Mutating a minibinder against a His-Me finger endonuclease

The target is a Trichomonas vaginalis protein of the His-Me finger endonuclease family, or possibly one domain of it.

Target sequence: MNMSGKNYLKHVVIATHFIPNPNNLPFVDHINRIRNDNRLENLRWVTRSENNKNKSKFGDIVFEFVDELEDETIEITDYGKHTFEFYYYSEEQDSFYFYTGVNYRKLQVCFTKAGYAYVNARDTDGKYVKILLNKFKKLYGIPF

Starting minibinder: PPHLSPEEIDLLFSRLAERAKGVPGMLVSAEPGDDMLRIDYPSSMSEKLAERNIQEIFRILRQTFAEIAREQ

Predicted complex (target, then binder):
């Protein structure tokens, strides 16, 4: 029987599915440099330069997780022509979350050059989409 | 937040490989101590079907992660 195959690095698989990559960085490294320590908190997305420089410099990416959201969170299903799964907006926290399968990872708020706030989310086709906070709230009828 | 130990990460991939047997035509290999996950499928399988089946395998990964985290 003729077989085709695909190979994946385990730490890249973990990071792809459980660690947000809002800046679309191409590499994953181990913060403590222990290659078999694939815990989520020990993995980070890095530039090619950081990957090549042997980790003498590092960004302070702080991931925020919550175990539960309030009962009446808003599921994000549509934005423009894009559809989404596993994304939620909390009015109580005024924040966006991605459901990891066990908890919720708070999305980092970014800003355009003009100063407009947005979050990055991955649509159901795998495409990254900038969700502008003000436009999102208007579309979903959320007072601001 | 729930944190998986290195041993629980190994368990995650071991359970993934076992559970992926439920995805027709797909074989997942994830030996402990190896840094690779391998997914094999028949060369006769269309690229579109293979991609759909790979996405199902990654759904199983997320579910398995959730289960292991709850056991903490």
């Amino acid at each position: 029987m003729n077989m085709s195959g695909k190979n994946y690095l385990k730490h890249v698989v973990i990071a792809t599915h459980f660690i947000p990559n809002p800046n679309n960085l191409p590499f994953v490294d181990h913060i403590n440099r222990i290659r078999n320590d694939n815990r989520l908190e020990n993995l980070r997305w890095v530039t090619r330069s950081e990957n090549n420089k042997n980790k003498s410099k590092f960004g302070d990416i702080v991931f925020e997780f919550v175990d539960e959201l309030e009962d009446e969170t808003i599921e994000i299903t549509d934005y423009g022509k894009h559809t989404f799964e596993f994304y939620y907006y909390s009015e109580e926290q005024d924040s966006f979350y991605f459901y990891t399968g066990v908890n919720y990872r708070k999305l980092q708020v970014c800003f355009t050059k003009a100063g407009y706030a947005y979050v990055n989310a991955r649509d159901t086709d795998g495409k990254y989409v900038k969700i502008l906070l003000n436009k999102f709230k208007k579309l979903y009828g959320i007072p601001f | 937040p729930p944190h998986l130990s290195p041993e629980e990460i190994d368990l995650l991939f071991s359970r993934l490989a076992e559970r992926a047997k439920g995805v027709p035509g797909m074989l997942v290999s994830a030996e402990p101590g190896d840094d690779m996950l391998r997914i094999d499928y028949p060369s006769s399988m269309s690229e579109k079907l293979a991609e759909r089946n790979i996405q199902e395998i990654f759904r199983i990964l997320r579910q398995t992660f959730a289960e292991i985290a709850r056991e903490q």

All structures and outcomes here are computed predictions, and none has been checked by experiment.

1. F13Q with F65E gave a large predicted loss. The binder's Phe13, in its first helix, had rested against target Lys10 and Ile14, and Phe65, in its second helix, against target Phe18 and Leu40. The mutant could not be placed reliably on the target. Polar side chains probably suited this largely hydrophobic surface poorly, though the two mutations were not tested separately.

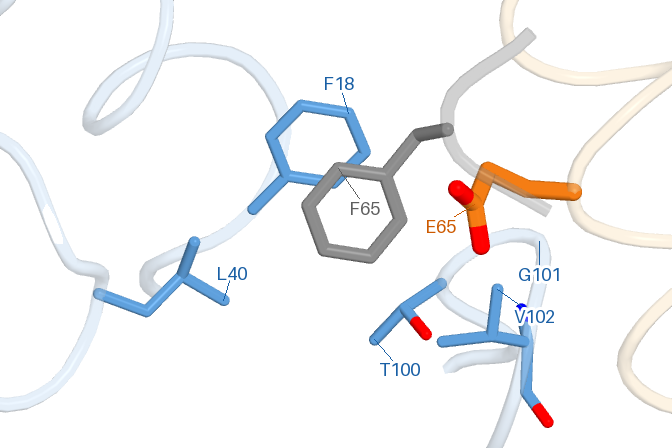
F65E overlaid on the earlier pose near target Phe18 and Leu40, with the old side chain gray, the new one orange and target residues blue. Throughout, dashed lines are the polar contacts of just the one model drawn; only those that persist from model to model count as bonds in the text.

2. D35L with I54K was predicted to be tolerated, leaving the starting design in place. Leu35, in a binder loop, kept the backbone hydrogen bond to target Lys10 and added packing against target Arg35 and Asn36. In the second helix, Ile54 had leaned on target Lys6, whereas Lys54 only grazed target Tyr8. The effects may have canceled, or both may have been small.

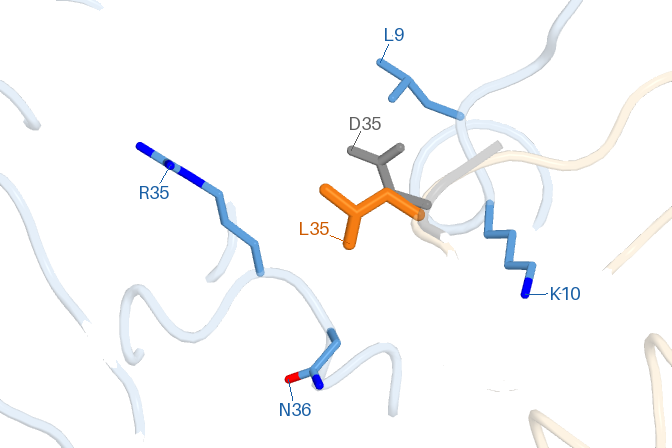
D35L beside target Leu9, Lys10, Arg35 and Asn36.

3. K48R ranked neither higher nor lower and was not kept. This position in the binder's second helix made no lasting contact with the target as either lysine or arginine, and the swap preserved its charge.

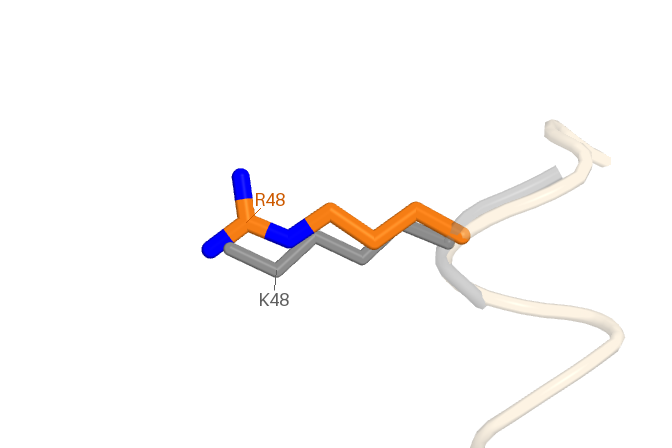
K48R, with no target residue near enough to draw.

4. R62E was computed to be neutral despite reversing a charge, so the binder retained arginine. Both side chains reached from the second helix to hydrogen-bond with target His17 and pack against Phe18, and glutamate also lay against His17. Histidine can donate or accept a hydrogen bond, which may explain why either served.

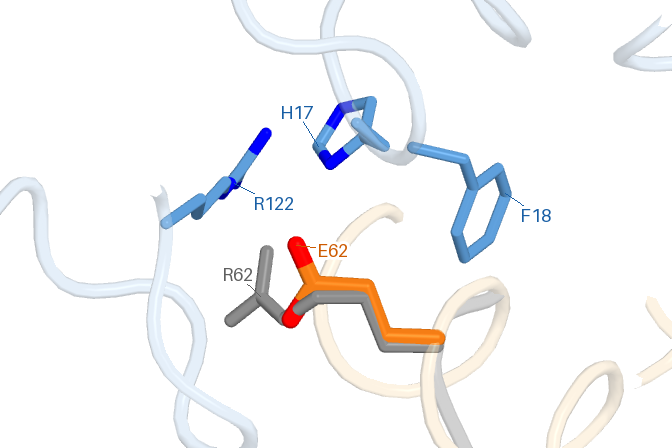
R62E with target His17, Phe18 and Arg122.

5. F58L with A69K was predicted to be severely damaging. Both sat in the binder's second helix, where Phe58 had nestled against target Tyr8 and His17 and Ala69 had no persistent target contact. No dependable binding arrangement emerged for the mutant. Losing the aromatic ring was a possible cause, but the new lysine could not be ruled out.

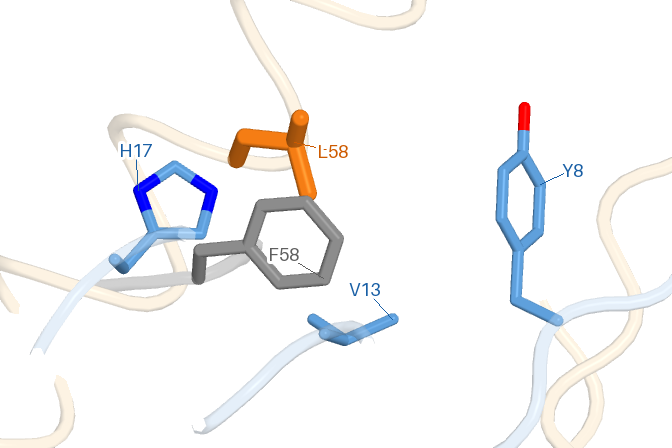
F58L near target Tyr8, Val13 and His17.

6. H3P with F65Y brought no predicted gain or loss and was set aside. Proline in the binder's N-terminal loop gave up the hydrogen bond from His3 to target Glu41. Tyr65 stayed against target Phe18 but lost Leu40, while binder Pro1 settled onto both, perhaps compensating.

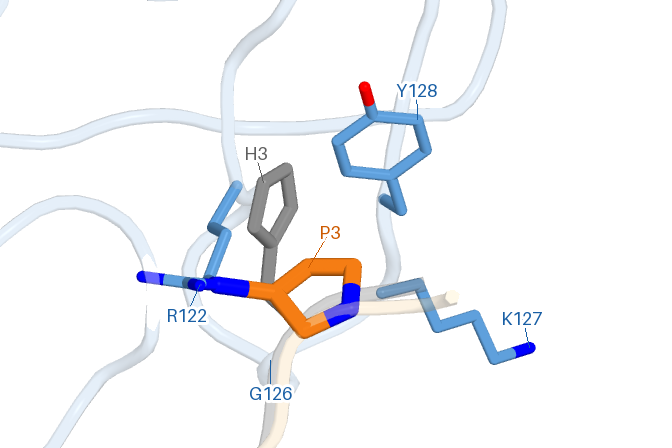
H3P with target Arg122, Gly126, Lys127 and Tyr128.

7. M36S with F65Y also ranked level with the starting design. Met36, on the binder's second strand, had covered target Asn7, Tyr8 and Leu9; serine only brushed that stretch. Tyr65 held both target Phe18 and Leu40 this time, and binder Ser43 lost its hydrogen bond to the backbone of target Ser4. The methionine's packing appeared dispensable, plausibly because the strand paired with the target through its backbone.

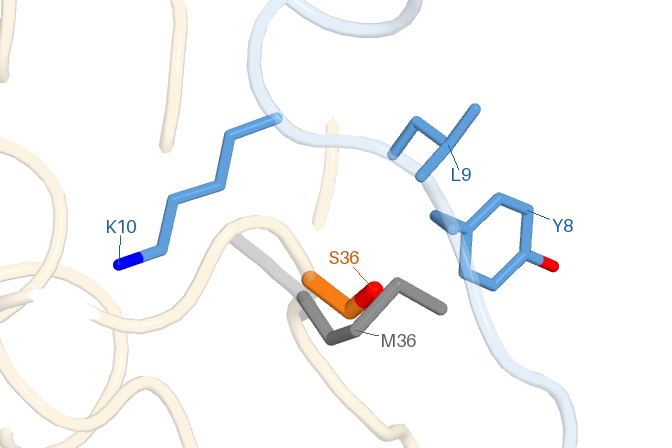
M36S alongside target Tyr8, Leu9 and Lys10.

8. M36A with F58A was predicted to be tolerated, without displacing the starting design. Ala36 retained packing only on target Leu9, and Ala58 scarcely reached target His17. Binder Ile54 also left target Lys6, and Ser43 again lost its bond to the target's Ser4 backbone. The contacts did not explain why this cost so little, but ring loss alone now seemed an unlikely explanation for mutant 5.

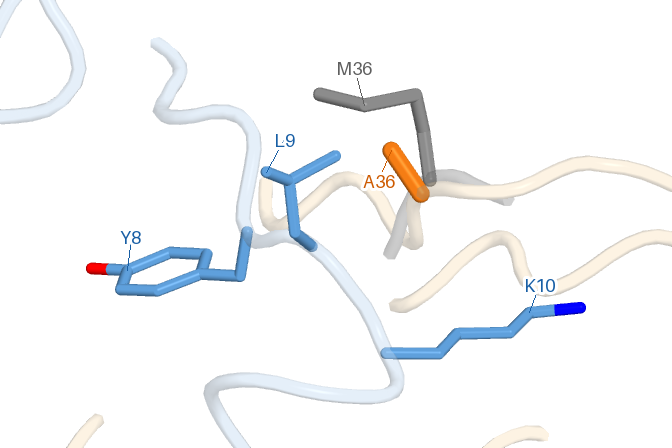
M36A next to target Tyr8, Leu9 and Lys10.

9. D34Y with F58R was computed to be unfavorable. Tyr34 preserved the binder loop's backbone hydrogen bond to target Lys10. Arg58 packed on target His17 but not Tyr8, and binder Arg62 lost its hydrogen bond to His17. Since alanine had been tolerated at 58, an intruding charge or the bulky tyrosine in the loop seemed likelier culprits than the missing ring.

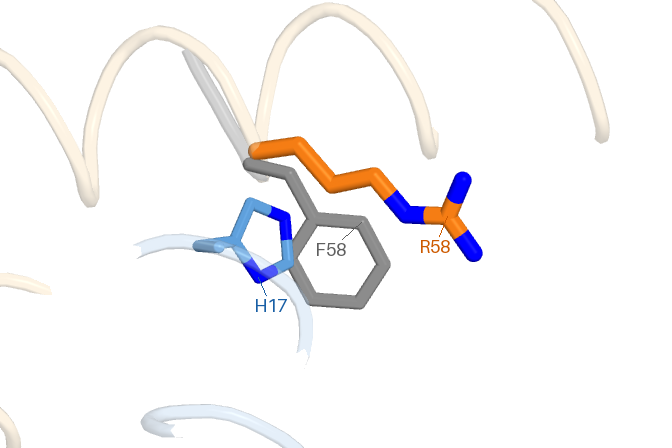
F58R beside target His17.

10. H3F with S5Q ranked lower than the starting design. In the binder's N-terminal loop, His3 had hydrogen-bonded to target Glu41 and Ser5 had skimmed target Arg39; neither replacement found a stable partner. Mutant 6 had lost the same hydrogen bond without penalty, so that loss was at most a partial explanation.

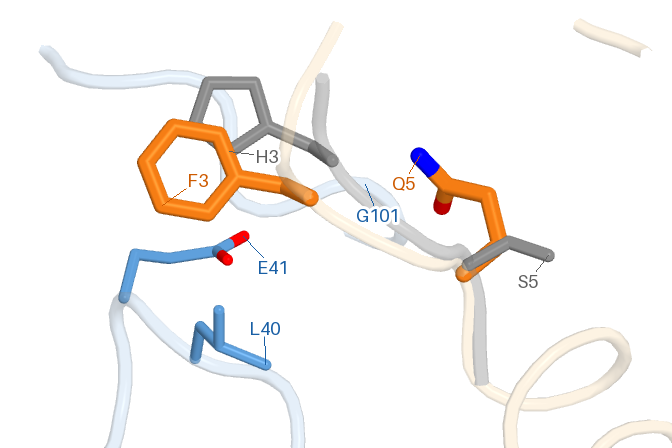
H3F and S5Q with target Leu40, Glu41 and Gly101.

11. A30G with A66V made no appreciable predicted difference and was dropped. Binder loop position 30 remained at the fringe of target Lys10. Valine in the second helix reached target Phe86, which alanine had not, but binder Leu37 lost its packing on target Tyr8, possibly an even trade.

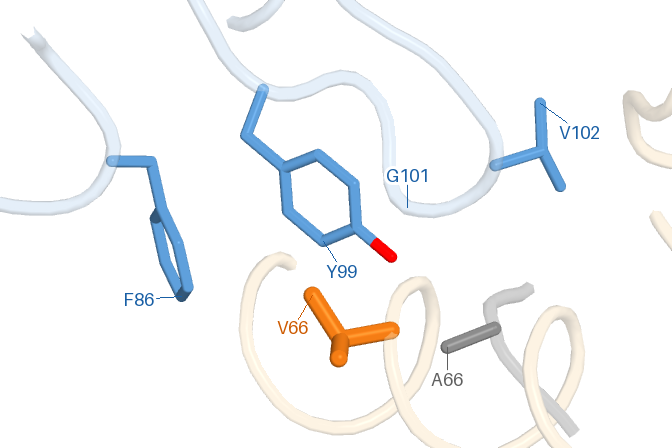
A66V near target Phe86, Tyr99, Gly101 and Val102.

12. F65W produced a predicted gain and became the best design so far. Tryptophan kept the phenylalanine's contacts with target Phe18 and Leu40 and extended to Ile14, so its larger ring probably covered this hydrophobic patch more fully. Binder Pro1 also picked up target Phe18, and Ile9 picked up target Arg39. In exchange, binder Leu61 left target His17 and Ser43 lost its bond to the target's Ser4 backbone.

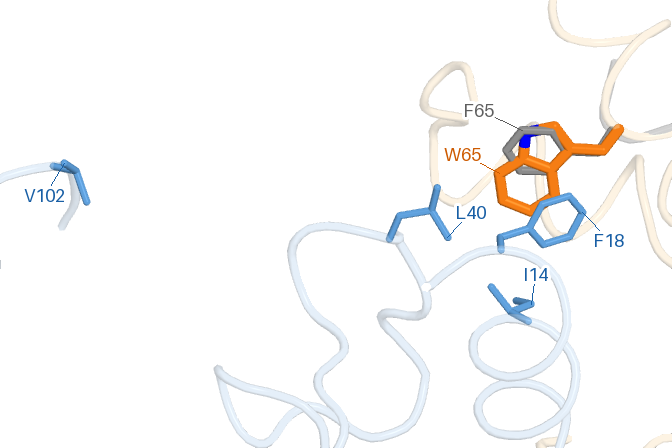
F65W with target Ile14, Phe18, Leu40 and Val102.

13. W65Y was computed to be unfavorable against the new best design, so tryptophan stayed. Tyrosine still packed on target Phe18 and Leu40 but fell short of Ile14. Binder Leu61 regained target His17, while Ile9 lost target Arg39. This supported the idea that ring size mattered, with tyrosine behaving much like phenylalanine.

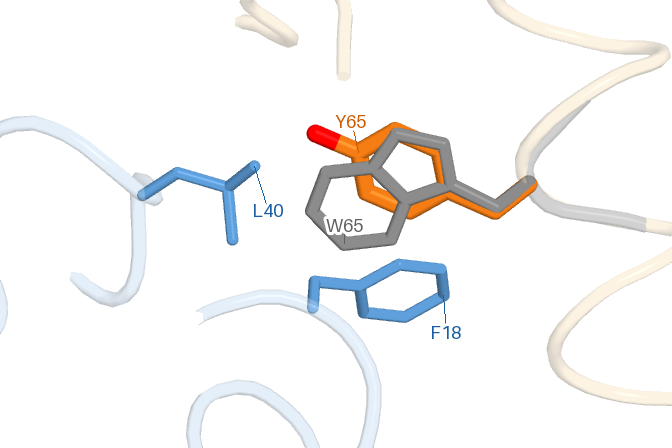
W65Y beside target Phe18 and Leu40.

14. E31L ranked about even with the best design so far and was not adopted. Like glutamate, leucine in this binder loop hydrogen-bonded to target Lys10 through its backbone. It added packing on target Phe98 and Thr100, but that extra nonpolar contact brought no evident benefit.

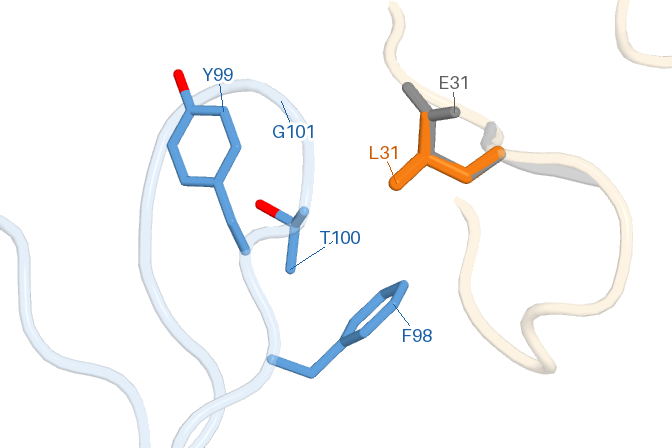
E31L with target Phe98, Tyr99, Thr100 and Gly101.

15. P6L with D35P was predicted to be advantageous, and both were carried forward. In the binder's first helix, Pro6 had packed on target Arg39; leucine reached Asp37 as well. Pro35 preserved the backbone hydrogen bond to target Lys10 while giving up the salt bridge that Asp35 had made with target Arg35 in the preceding best design. Wider packing or a stiffer loop could have helped, but neither mutation was isolated.

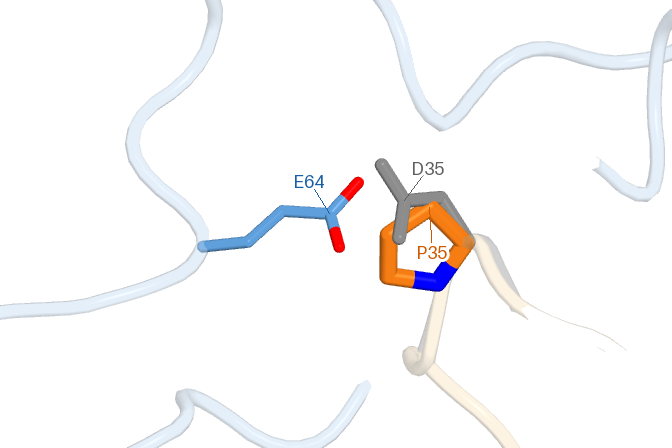
D35P with target Glu64.

16. E31R with D34G ranked higher again, and both joined the best design so far. Both binder loop positions kept their backbone hydrogen bonds to target Lys10. Arg31 added hydrogen bonds to target Tyr89 and the Glu91 backbone and packed against Asp94, while binder Arg38 gained target Phe144. Removing negative charges and bringing arginine to this acidic stretch plausibly helped, although glycine's flexibility may also have contributed.

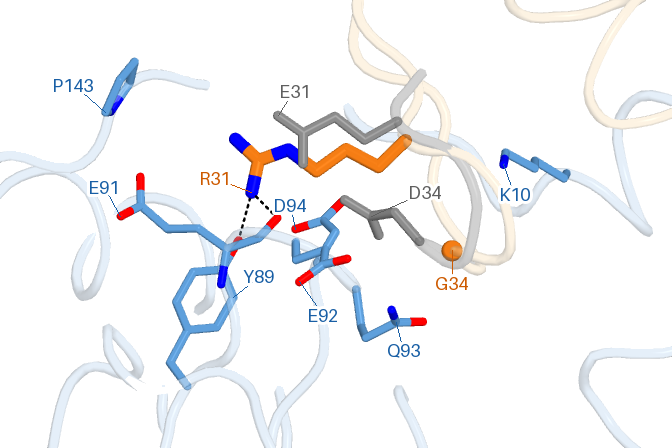
E31R and D34G with target Lys10, Tyr89, Glu91, Asp94 and their neighbors.

17. D40E was computed to be neutral and was not retained. Either acid on the binder's second strand made only glancing contact with target Met3, Ser4 and Gly5, so the extra length apparently offered little. Binder Tyr41 lost its packing on target Lys6 without evident cost.

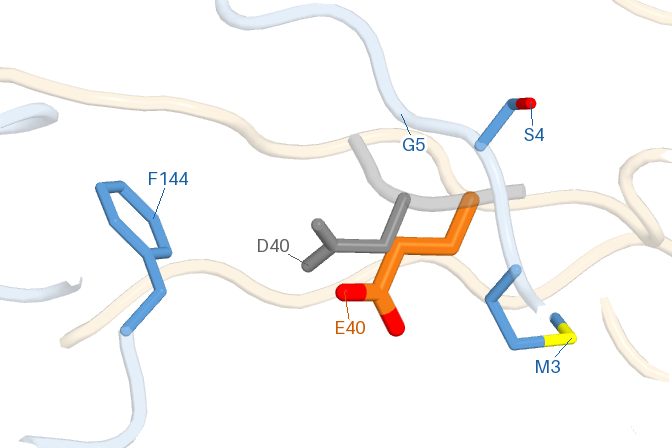
D40E near target Met3, Ser4, Gly5 and Phe144.

The best design overall was mutant 16, carrying P6L, E31R, D34G, D35P and F65W. It ranked far higher than the start, and its interface was predicted with confidence.

Final sequence: PPHLSLEEIDLLFSRLAERAKGVPGMLVSARPGGPMLRIDYPSSMSEKLAERNIQEIFRILRQTWAEIAREQ

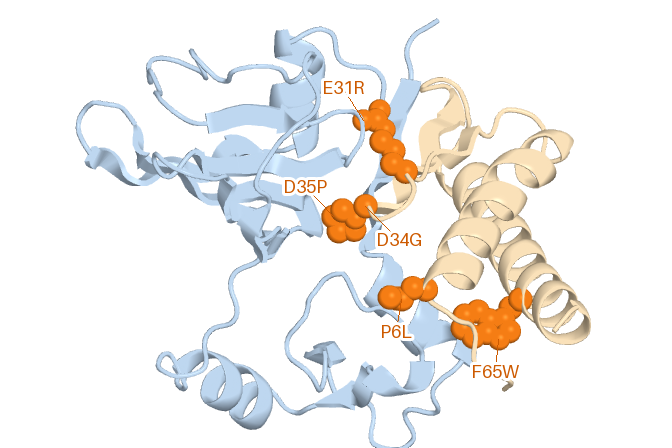
The final complex, with the target pale blue, the binder pale orange and side chains that differ from the start as orange spheres.

For this target, the predictions favor a binder that pairs with its N-terminal strand. Binder Pro35, Leu37, Ile39, Tyr41 and Ser43 made backbone hydrogen bonds to target Lys10, Tyr8, Lys6, Ser4 and Asn2, respectively. Of these, only position 35 was varied, and it accepted quite different side chains.

They also favor nonpolar cover for target Ile14, Phe18 and Leu40. Tryptophan at binder position 65 was the clearest single preference, with Phe13 also resting on target Ile14. Arg31 facing the target's acidic loop, together with Gly34, and Leu6 together with Pro35, were favored as pairs. Binder positions 36, 40, 48 and 62 tolerated the replacements tried.

The predictions argue against making binder positions 13 and 65 polar together, or shrinking Trp65 to tyrosine. F58L with A69K, D34Y with F58R, and H3F with S5Q are also best avoided, though the responsible mutation in each pair remains unknown.